Researcher: The target is a cadherin domain of human Cadherin-11: PQSVYQMSVSEAAVPGEEVGRVKAKDPDIGENGLVTYNIVDGDGMESFEITTDYETQEGVIKLKKPVDFETKRAYSLKVEAANVHIDPKFISNGPFKDTVTVKISVEDADEPPMF

The starting binder is a nanobody, numbered sequentially along its chain: QVQLQESGGGLVAAGGSLRLSCAASGNVLGVPEMGWYRQAPGKERELVASIIINGKTNYADSVKGRFTISRDNAKNTVYLAMASLKPEDTAVYYCAALRILRRPGPGNRDIPSYYWGQGTQVTVSS

In silico complex, binder last:
Amino acid sequence: PQSVYQMSVSEAAVPGEEVGRVKAKDPDIGENGLVTYNIVDGDGMESFEITTDYETQEGVIKLKKPVDFETKRAYSLKVEAANVHIDPKFISNGPFKDTVTVKISVEDADEPPMF
Amino acid sequence: QVQLQESGGGLVAAGGSLRLSCAASGNVLGVPEMGWYRQAPGKERELVASIIINGKTNYADSVKGRFTISRDNAKNTVYLAMASLKPEDTAVYYCAALRILRRPGPGNRDIPSYYWGQGTQVTVSS
């Protein structure tokens, strides 16, 4: 778990491709049961999406629309992790939320060769 | 759309045991959380036990050590083994399931959707 994540994605990546994973840093949030993840802010909200892996309790960031190194080289996402329960009374100290920042850099698919 | 089918309730003497089961069907490609709630006459519905798809469990303090929740993920079925039953356990027991729906739009918000069974009566006599 981290408060800021650094990730990269190739401009050659196709929609649906996994970019990276995040996990809530607050130990109380994981102990209160099911965790779900949402992108709630940032300049990448139209270009990326997040799904929740309920087996590992991780947020899985995926490419939603193609990206282009020449057009935009970096994105920032604010990801919210929250407990979800059938009955909110089960959460002993109320619903927990945690927020992490994800920075995503776009990599040039045609990088010059290294000699 | 999730349908829940409960079974296993009935009348049992104090100190006895029962096993409830609840199968989820319909649009059930992975239900991340299932659980059992109960409601006694004149009381609010309360959590008895819950279990998530990775096996983590939670229990109400009043049933710890006596009740065990388990699930079969392949069948989307949850079980409640109840032992050392007391008259205070008399209630209608409801199966519940949580399904996450993805709302389209920026950020792809996940929205919880809750499903409840019709309930099964458990009566514990002295």
């Amino acid at each position: 778990p981290q408060s800021v994540y650094q990730m990269s994605v190739s401009e050659a990546a196709v929609p649906g491709e996994e970019v990276g994973r995040v996990k809530a840093k607050d130990p109380d949030i994981g102990e209160n049961g099911l965790v779900t993840y949402n992108i709630v802010d940032g300049d990448g909200m139209e270009s990326f999406e997040i799904t929740t892996d309920y087996e590992t309790q991780e947020g899985v960031i995926k490419l939603k629309k193609p990206v282009d190194f020449e057009t935009k080289r970096a994105y920032s996402l604010k990801v919210e992790a929250a407990n979800v329960h059938i009955d909110p009374k089960f959460i002993s100290n109320g619903p927990f939320k945690d927020t992490v920042t994800v920075k995503i850099s776009v990599e040039d698919a045609d990088e010059p060769p290294m000699f | 759309q999730v349908q829940l089918q409960e079974s296993g309730g009935g009348l049992v003497a104090a100190g006895g045991s029962l096993r409830l089961s609840c199968a989820a069907s319909g649009n059930v490609l992975g239900v991340p959380e299932m659980g059992w709630y109960r409601q006694a006459p004149g009381k609010e519905r309360e959590l008895v036990a819950s279990i998530i798809i990775n096996g983590k469990t939670n229990y109400a303090d009043s049933v710890k050590g006596r009740f065990t929740i388990s699930r079969d993920n392949a069948k989307n079925t949850v079980y409640l083994a109840m032992a050392s039953l007391k008259p205070e356990d008399t209630a209608v027991y409801y199966c519940a399931a949580l399904r996450i729906l993805r709302r389209p739009g920026p950020g792809n918000r996940d929205i919880p959707s809750y499903y409840w069974g019709q309930g099964t009566q458990v009566t514990v006599s002295s």

How does it sit?

Modeller: All structures and outcomes here are computed predictions, with no laboratory measurement behind them. The binder's E33, Y37, A96, Y114 and W116 surround target I86. Its P32, I52, I53, L98 and I100 cover target L34, Y54 and V84, while CDR3 reaches across target T36, N38 and E49.

Researcher: The first step is P32G with G35I. Binder P32 rests on target L34 and Y54, and G35 grazes target I86.

Modeller: Predicted binding is about unchanged, so neither is kept. G32 gives up most of the proline's contact, while I35 meets target I86. Loss and gain may cancel.

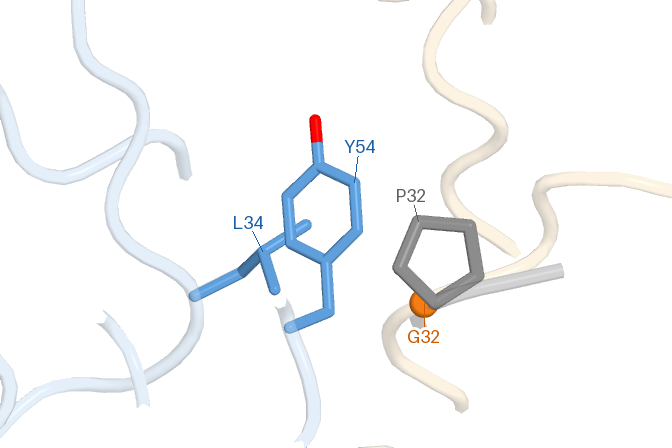
P32G beside target L34 and Y54, with the old side chain gray, the new orange and the target blue. The close-ups each come from a single predicted structure, whose polar contacts are dashed; only those that persist from model to model count as bonds in the text.

Researcher: What about N58W with R102K? Binder N58 has no steady partner, while R102 lies on target T51 and hydrogen-bonds to the target's I50 backbone.

Modeller: The modelled interface improves, making this the running best. W58 lies against target F90, and K102 hydrogen-bonds to target N38 and the target's Y37 backbone. Pairing aromatic rings plausibly buries more nonpolar surface, though either substitution could be responsible.

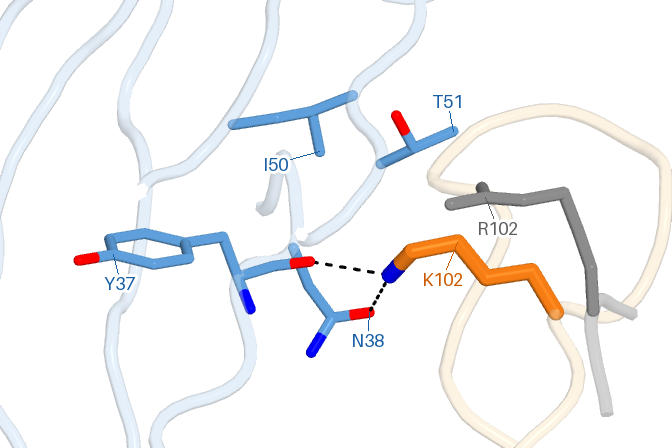
R102K with target Y37, N38, I50 and T51.

Researcher: Next come L29D and D110P. Binder L29 has no stable contact, and D110 hydrogen-bonds to target T36 and N38.

Modeller: This is expected to be a stronger binder, and both carry forward. D29 stays free, while P110 sits on the same two target residues without hydrogen bonds. Proline may steady CDR3 and avoid the cost of burying a charge.

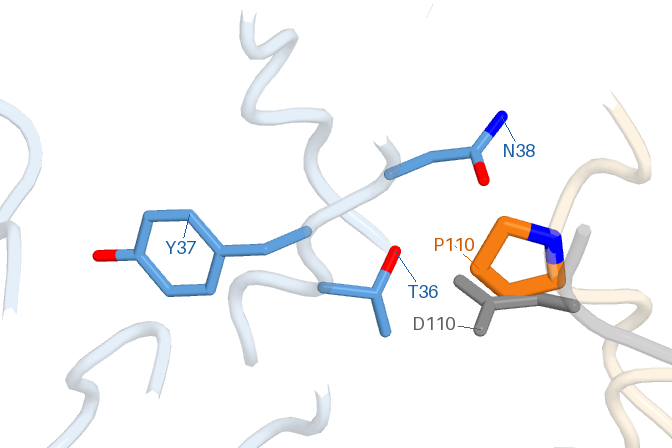
D110P with target T36, Y37 and N38.

Researcher: And E33N, I53Q, A97T and L98K? Binder E33 hydrogen-bonds to the target's I86 backbone, and A97 brushes that residue. I53 touches target Y54 and E55, and L98 target H85 and I86.

Modeller: Predicted binding is far weaker, with no reliable placement of the binder. A lysine beside hydrophobic target I86 could be costly, but the four substitutions cannot be separated.

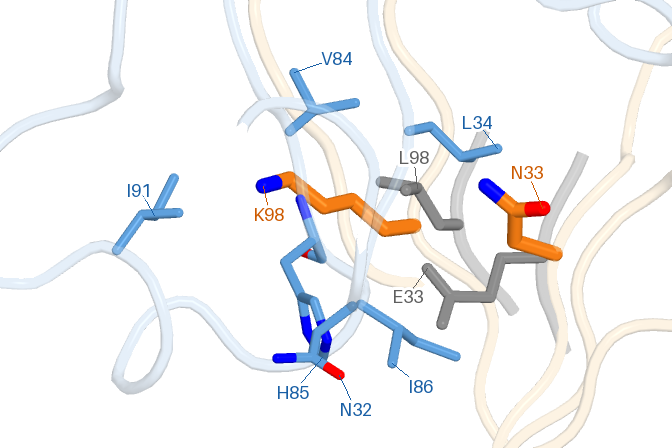
L98K and E33N laid onto the earlier pose, near target L34, V84, H85 and I86.

Researcher: What of P32Y with W58N? The binder's proline contacts target L34 and Y54, and its tryptophan target F90.

Modeller: The modelled interface deteriorates sharply. Y32 keeps the proline's partners, but N58 leaves target F90 and only skims target N32 and H85. Losing the aromatic pairing seems the likelier cause, though tyrosine may also fit poorly.

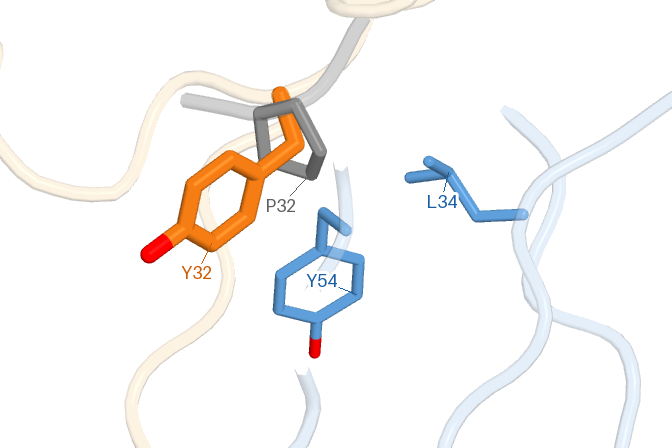
P32Y beside target L34 and Y54.

Researcher: Then G35S, I100K, K102Y and R109Y. Binder I100 touches target T36, Y54 and V84, and K102 bonds to target N38 and I50. G35 and R109 graze target I86 and N38 respectively.

Modeller: A much weaker binder is expected. The pose shifts, S35, K100 and Y102 have no steady partners, and Y109 lands on target K97. Putting a charge on the hydrophobic patch at binder position 100 may contribute.

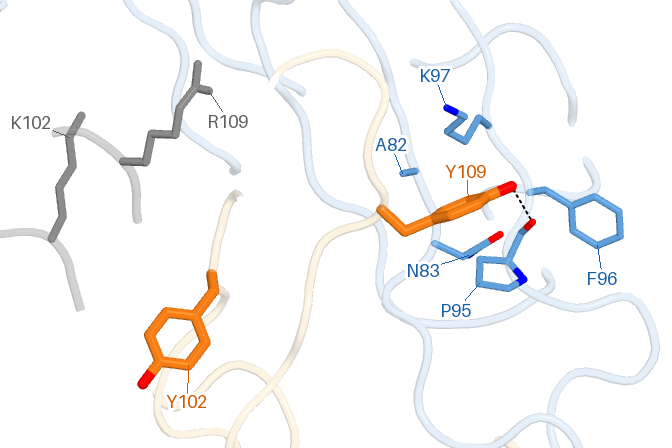
R109Y and K102Y, with the old binder laid onto the new pose, near target A82, F96 and K97.

Researcher: How do A97P and P106I fare? Binder A97 lightly touches target I86, and P106 rests on target M45.

Modeller: Predicted binding falls steeply, and no dependable pose emerges. Proline at 97 could distort the base of CDR3, while removing it at 106 could loosen the tip.

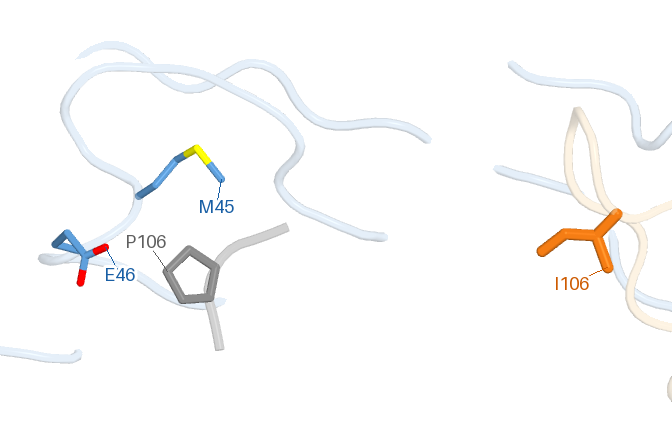
P106I laid onto the earlier pose, beside target M45 and E46.

Researcher: The next step is E33D with A96T. Both binder residues touch target I86, and E33 also hydrogen-bonds to its backbone.

Modeller: Predicted binding is weaker. Both new residues still touch target I86, but its backbone loses hydrogen bonds from binder positions 33 and 37. Aspartate may be too short, or branched threonine may crowd the site.

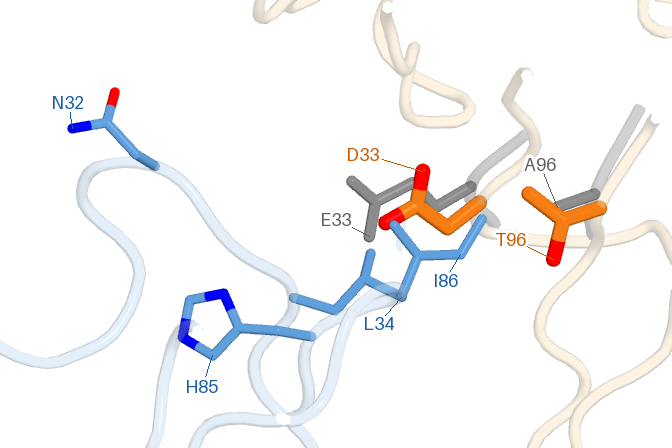
E33D and A96T with target N32, L34, H85 and I86.

Researcher: What about I52V with Y114G? Binder I52 contacts target L34, and Y114 covers target I86 and P88.

Modeller: The modelled interface deteriorates badly, leaving the binder's position uncertain. Both substitutions remove nonpolar surface, and losing a whole ring beside target I86 probably matters more.

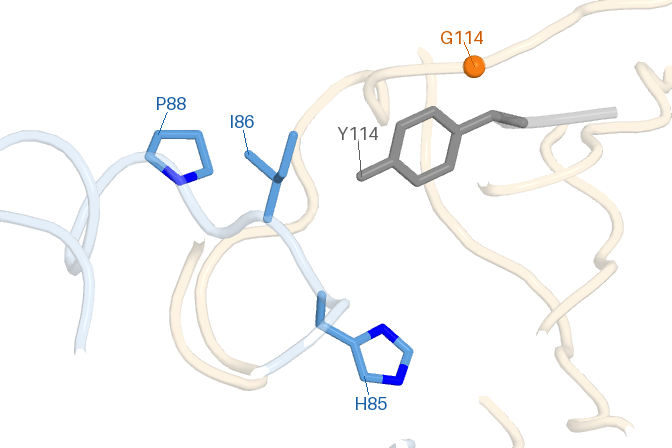
Y114G beside target H85, I86 and P88.

Researcher: Now V28T, G30N, K102R and R103D. Of these binder residues, only K102 has steady partners, target N38 and the target's I50 backbone.

Modeller: Predicted binding is stronger, and all four enter the running best. R102 returns to target T51, while the other three remain unengaged. Binder G107 gains a backbone-to-backbone hydrogen bond with target I39, binder P106 regains target E46, and binder I52 adds target G33. The loops may settle better, but the contacts single out no substitution.

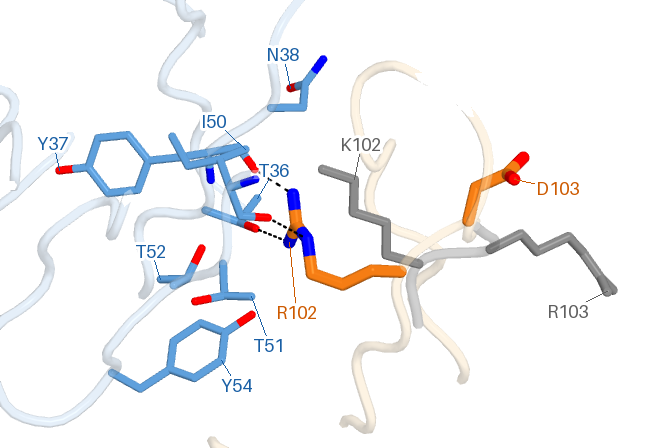
K102R and R103D near target N38, I50, T51 and Y54.

Researcher: And R102Y with P106S? Binder R102 lies on target T51, and P106 on target M45 and E46.

Modeller: The expected result is a weaker binder. Y102 hydrogen-bonds to target T52 and Y54, but S106 loses hold, and binder G107 and N108 release target I39 and E49. The new bonds apparently cannot make up for a loosened CDR3 tip.

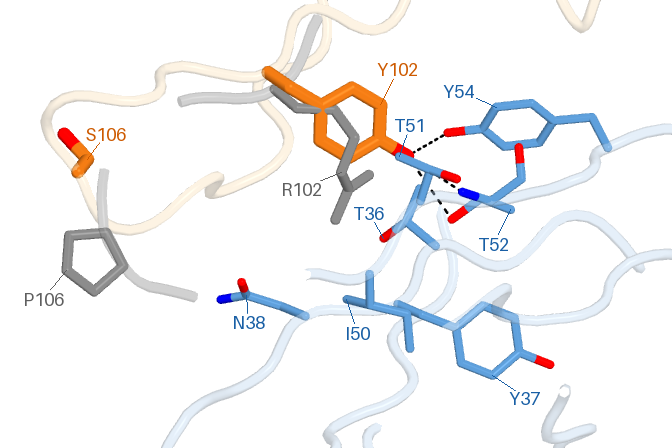
R102Y and P106S near target T51, T52 and Y54.

Researcher: Next are K56R and G107S. Binder K56 hydrogen-bonds to the backbone of target G30 and E31, and G107 pairs with the target's I39 backbone.

Modeller: The modelled interface deteriorates. R56 keeps only target G30. S107 bonds to target N38 and V40 in place of I39, and binder P106 leaves target M45. Glycine may permit a backbone shape that serine disfavors.

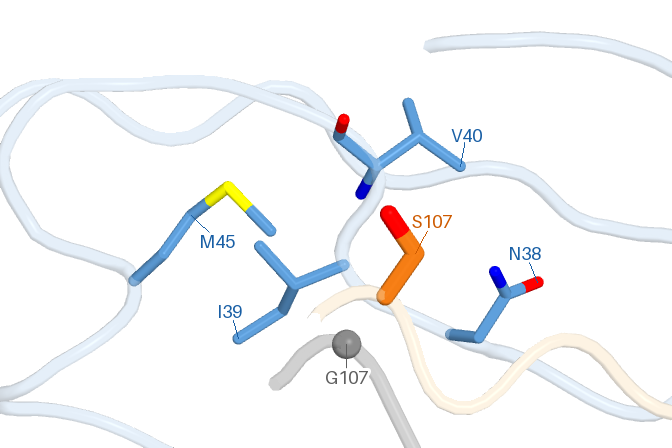
G107S with target N38, I39, V40 and M45.

Researcher: What do A96F and L98F do? Both binder residues touch target I86, and L98 also meets target H85.

Modeller: Predicted binding is much weaker. F96 contacts target I86, and F98 spreads over target L34, V84 and H85, but binder E33 loses target I86 altogether. Two large rings probably overfill this space.

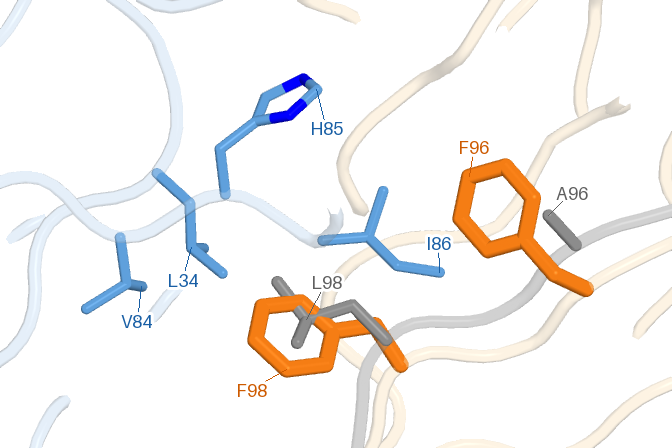
L98F and A96F with target L34, V84, H85 and I86.

Researcher: Then I100L with P106N. Binder I100 contacts target Y54 and V84, and P106 target M45 and E46.

Modeller: This should be a far weaker binder by the predictions. L100 keeps both partners, whereas N106 has none, and binder G107 and N108 again lose target I39 and E49. The resemblance to the P106S variant points to the proline, without clearing leucine.

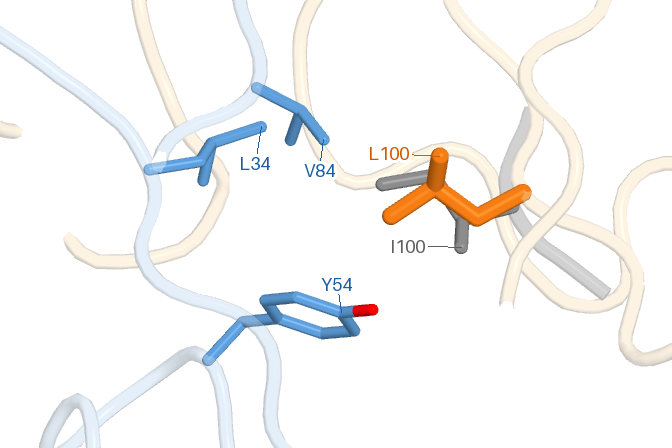
I100L with target L34, Y54 and V84.

Researcher: How about W58L, R102Y, P110D and I111L? Binder W58 touches target F90, R102 target T51, and P110 target T36 and N38. I111 has no regular partner.

Modeller: The modelled interface deteriorates greatly. L58 still reaches target F90, Y102 hydrogen-bonds to target E49, D110 bonds to target N38, T52 and Y54, and L111 stays free. Binder P106 leaves target M45 and binder I100 leaves target V84, so the polar gains may come at the expense of nonpolar fit.

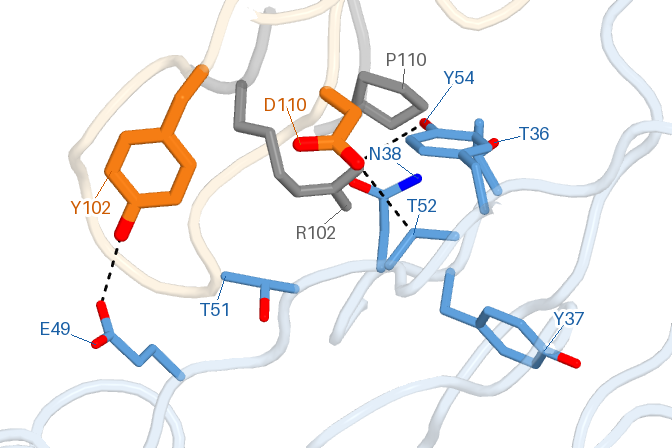
P110D and R102Y near target N38, E49, T52 and Y54.

Researcher: And G35F with P104Q? Binder G35 grazes target I86, and P104 target K64.

Modeller: Weaker binding is predicted. Q104 finds no partner, and F35 meets target H85 while binder E33 and L47 lose target I86. Isoleucine at 35 was tolerated alongside P32G, so the larger ring may be displacing its neighbors.

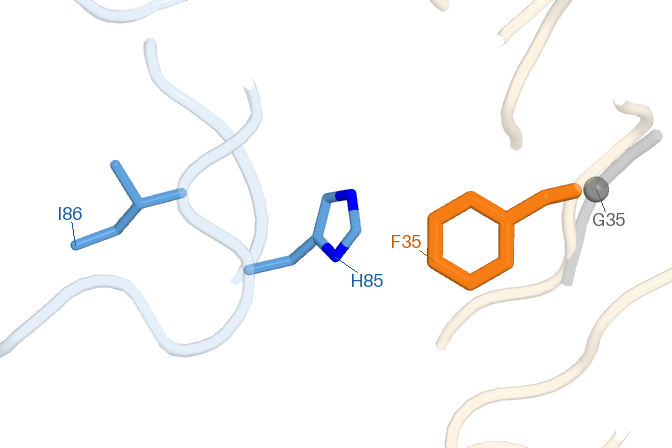
G35F beside target H85 and I86.

Researcher: Which design is best overall?

Modeller: The one carrying V28T, L29D, G30N, N58W, R103D and D110P, with arginine restored at 102: QVQLQESGGGLVAAGGSLRLSCAASGNTDNVPEMGWYRQAPGKERELVASIIINGKTWYADSVKGRFTISRDNAKNTVYLAMASLKPEDTAVYYCAALRILRDPGPGNRPIPSYYWGQGTQVTVSS

It is expected to be a far stronger binder than the start, although its modelled interface is only moderately confident.

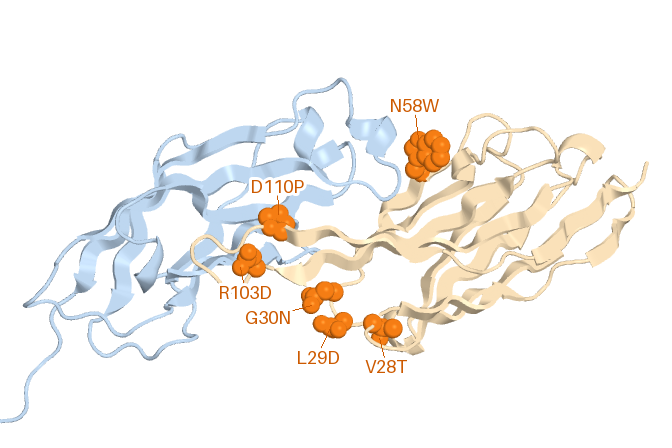
The final complex, target pale blue and binder pale orange, with side chains that differ from the start as orange spheres.

Researcher: What does this target want from a binder?

Modeller: The predictions favor a snug enclosure of target I86 by binder L47, a small A96, a medium-sized L98 and an aromatic Y114, with E33 and Y37 hydrogen-bonding to its backbone. They favor tryptophan at binder 58 against target F90, and nonpolar side chains at binder 52, 53 and 100 over target L34, Y54 and V84. In CDR3, they favor prolines at 106 and 110, glycine at 107 pairing with target I39, and arginine or lysine at 102.

They disfavor large rings crowding target I86, lysine at binder 98 or 100, and trading close packing for extra hydrogen bonds. Every step combines substitutions, so each of these preferences remains an inference.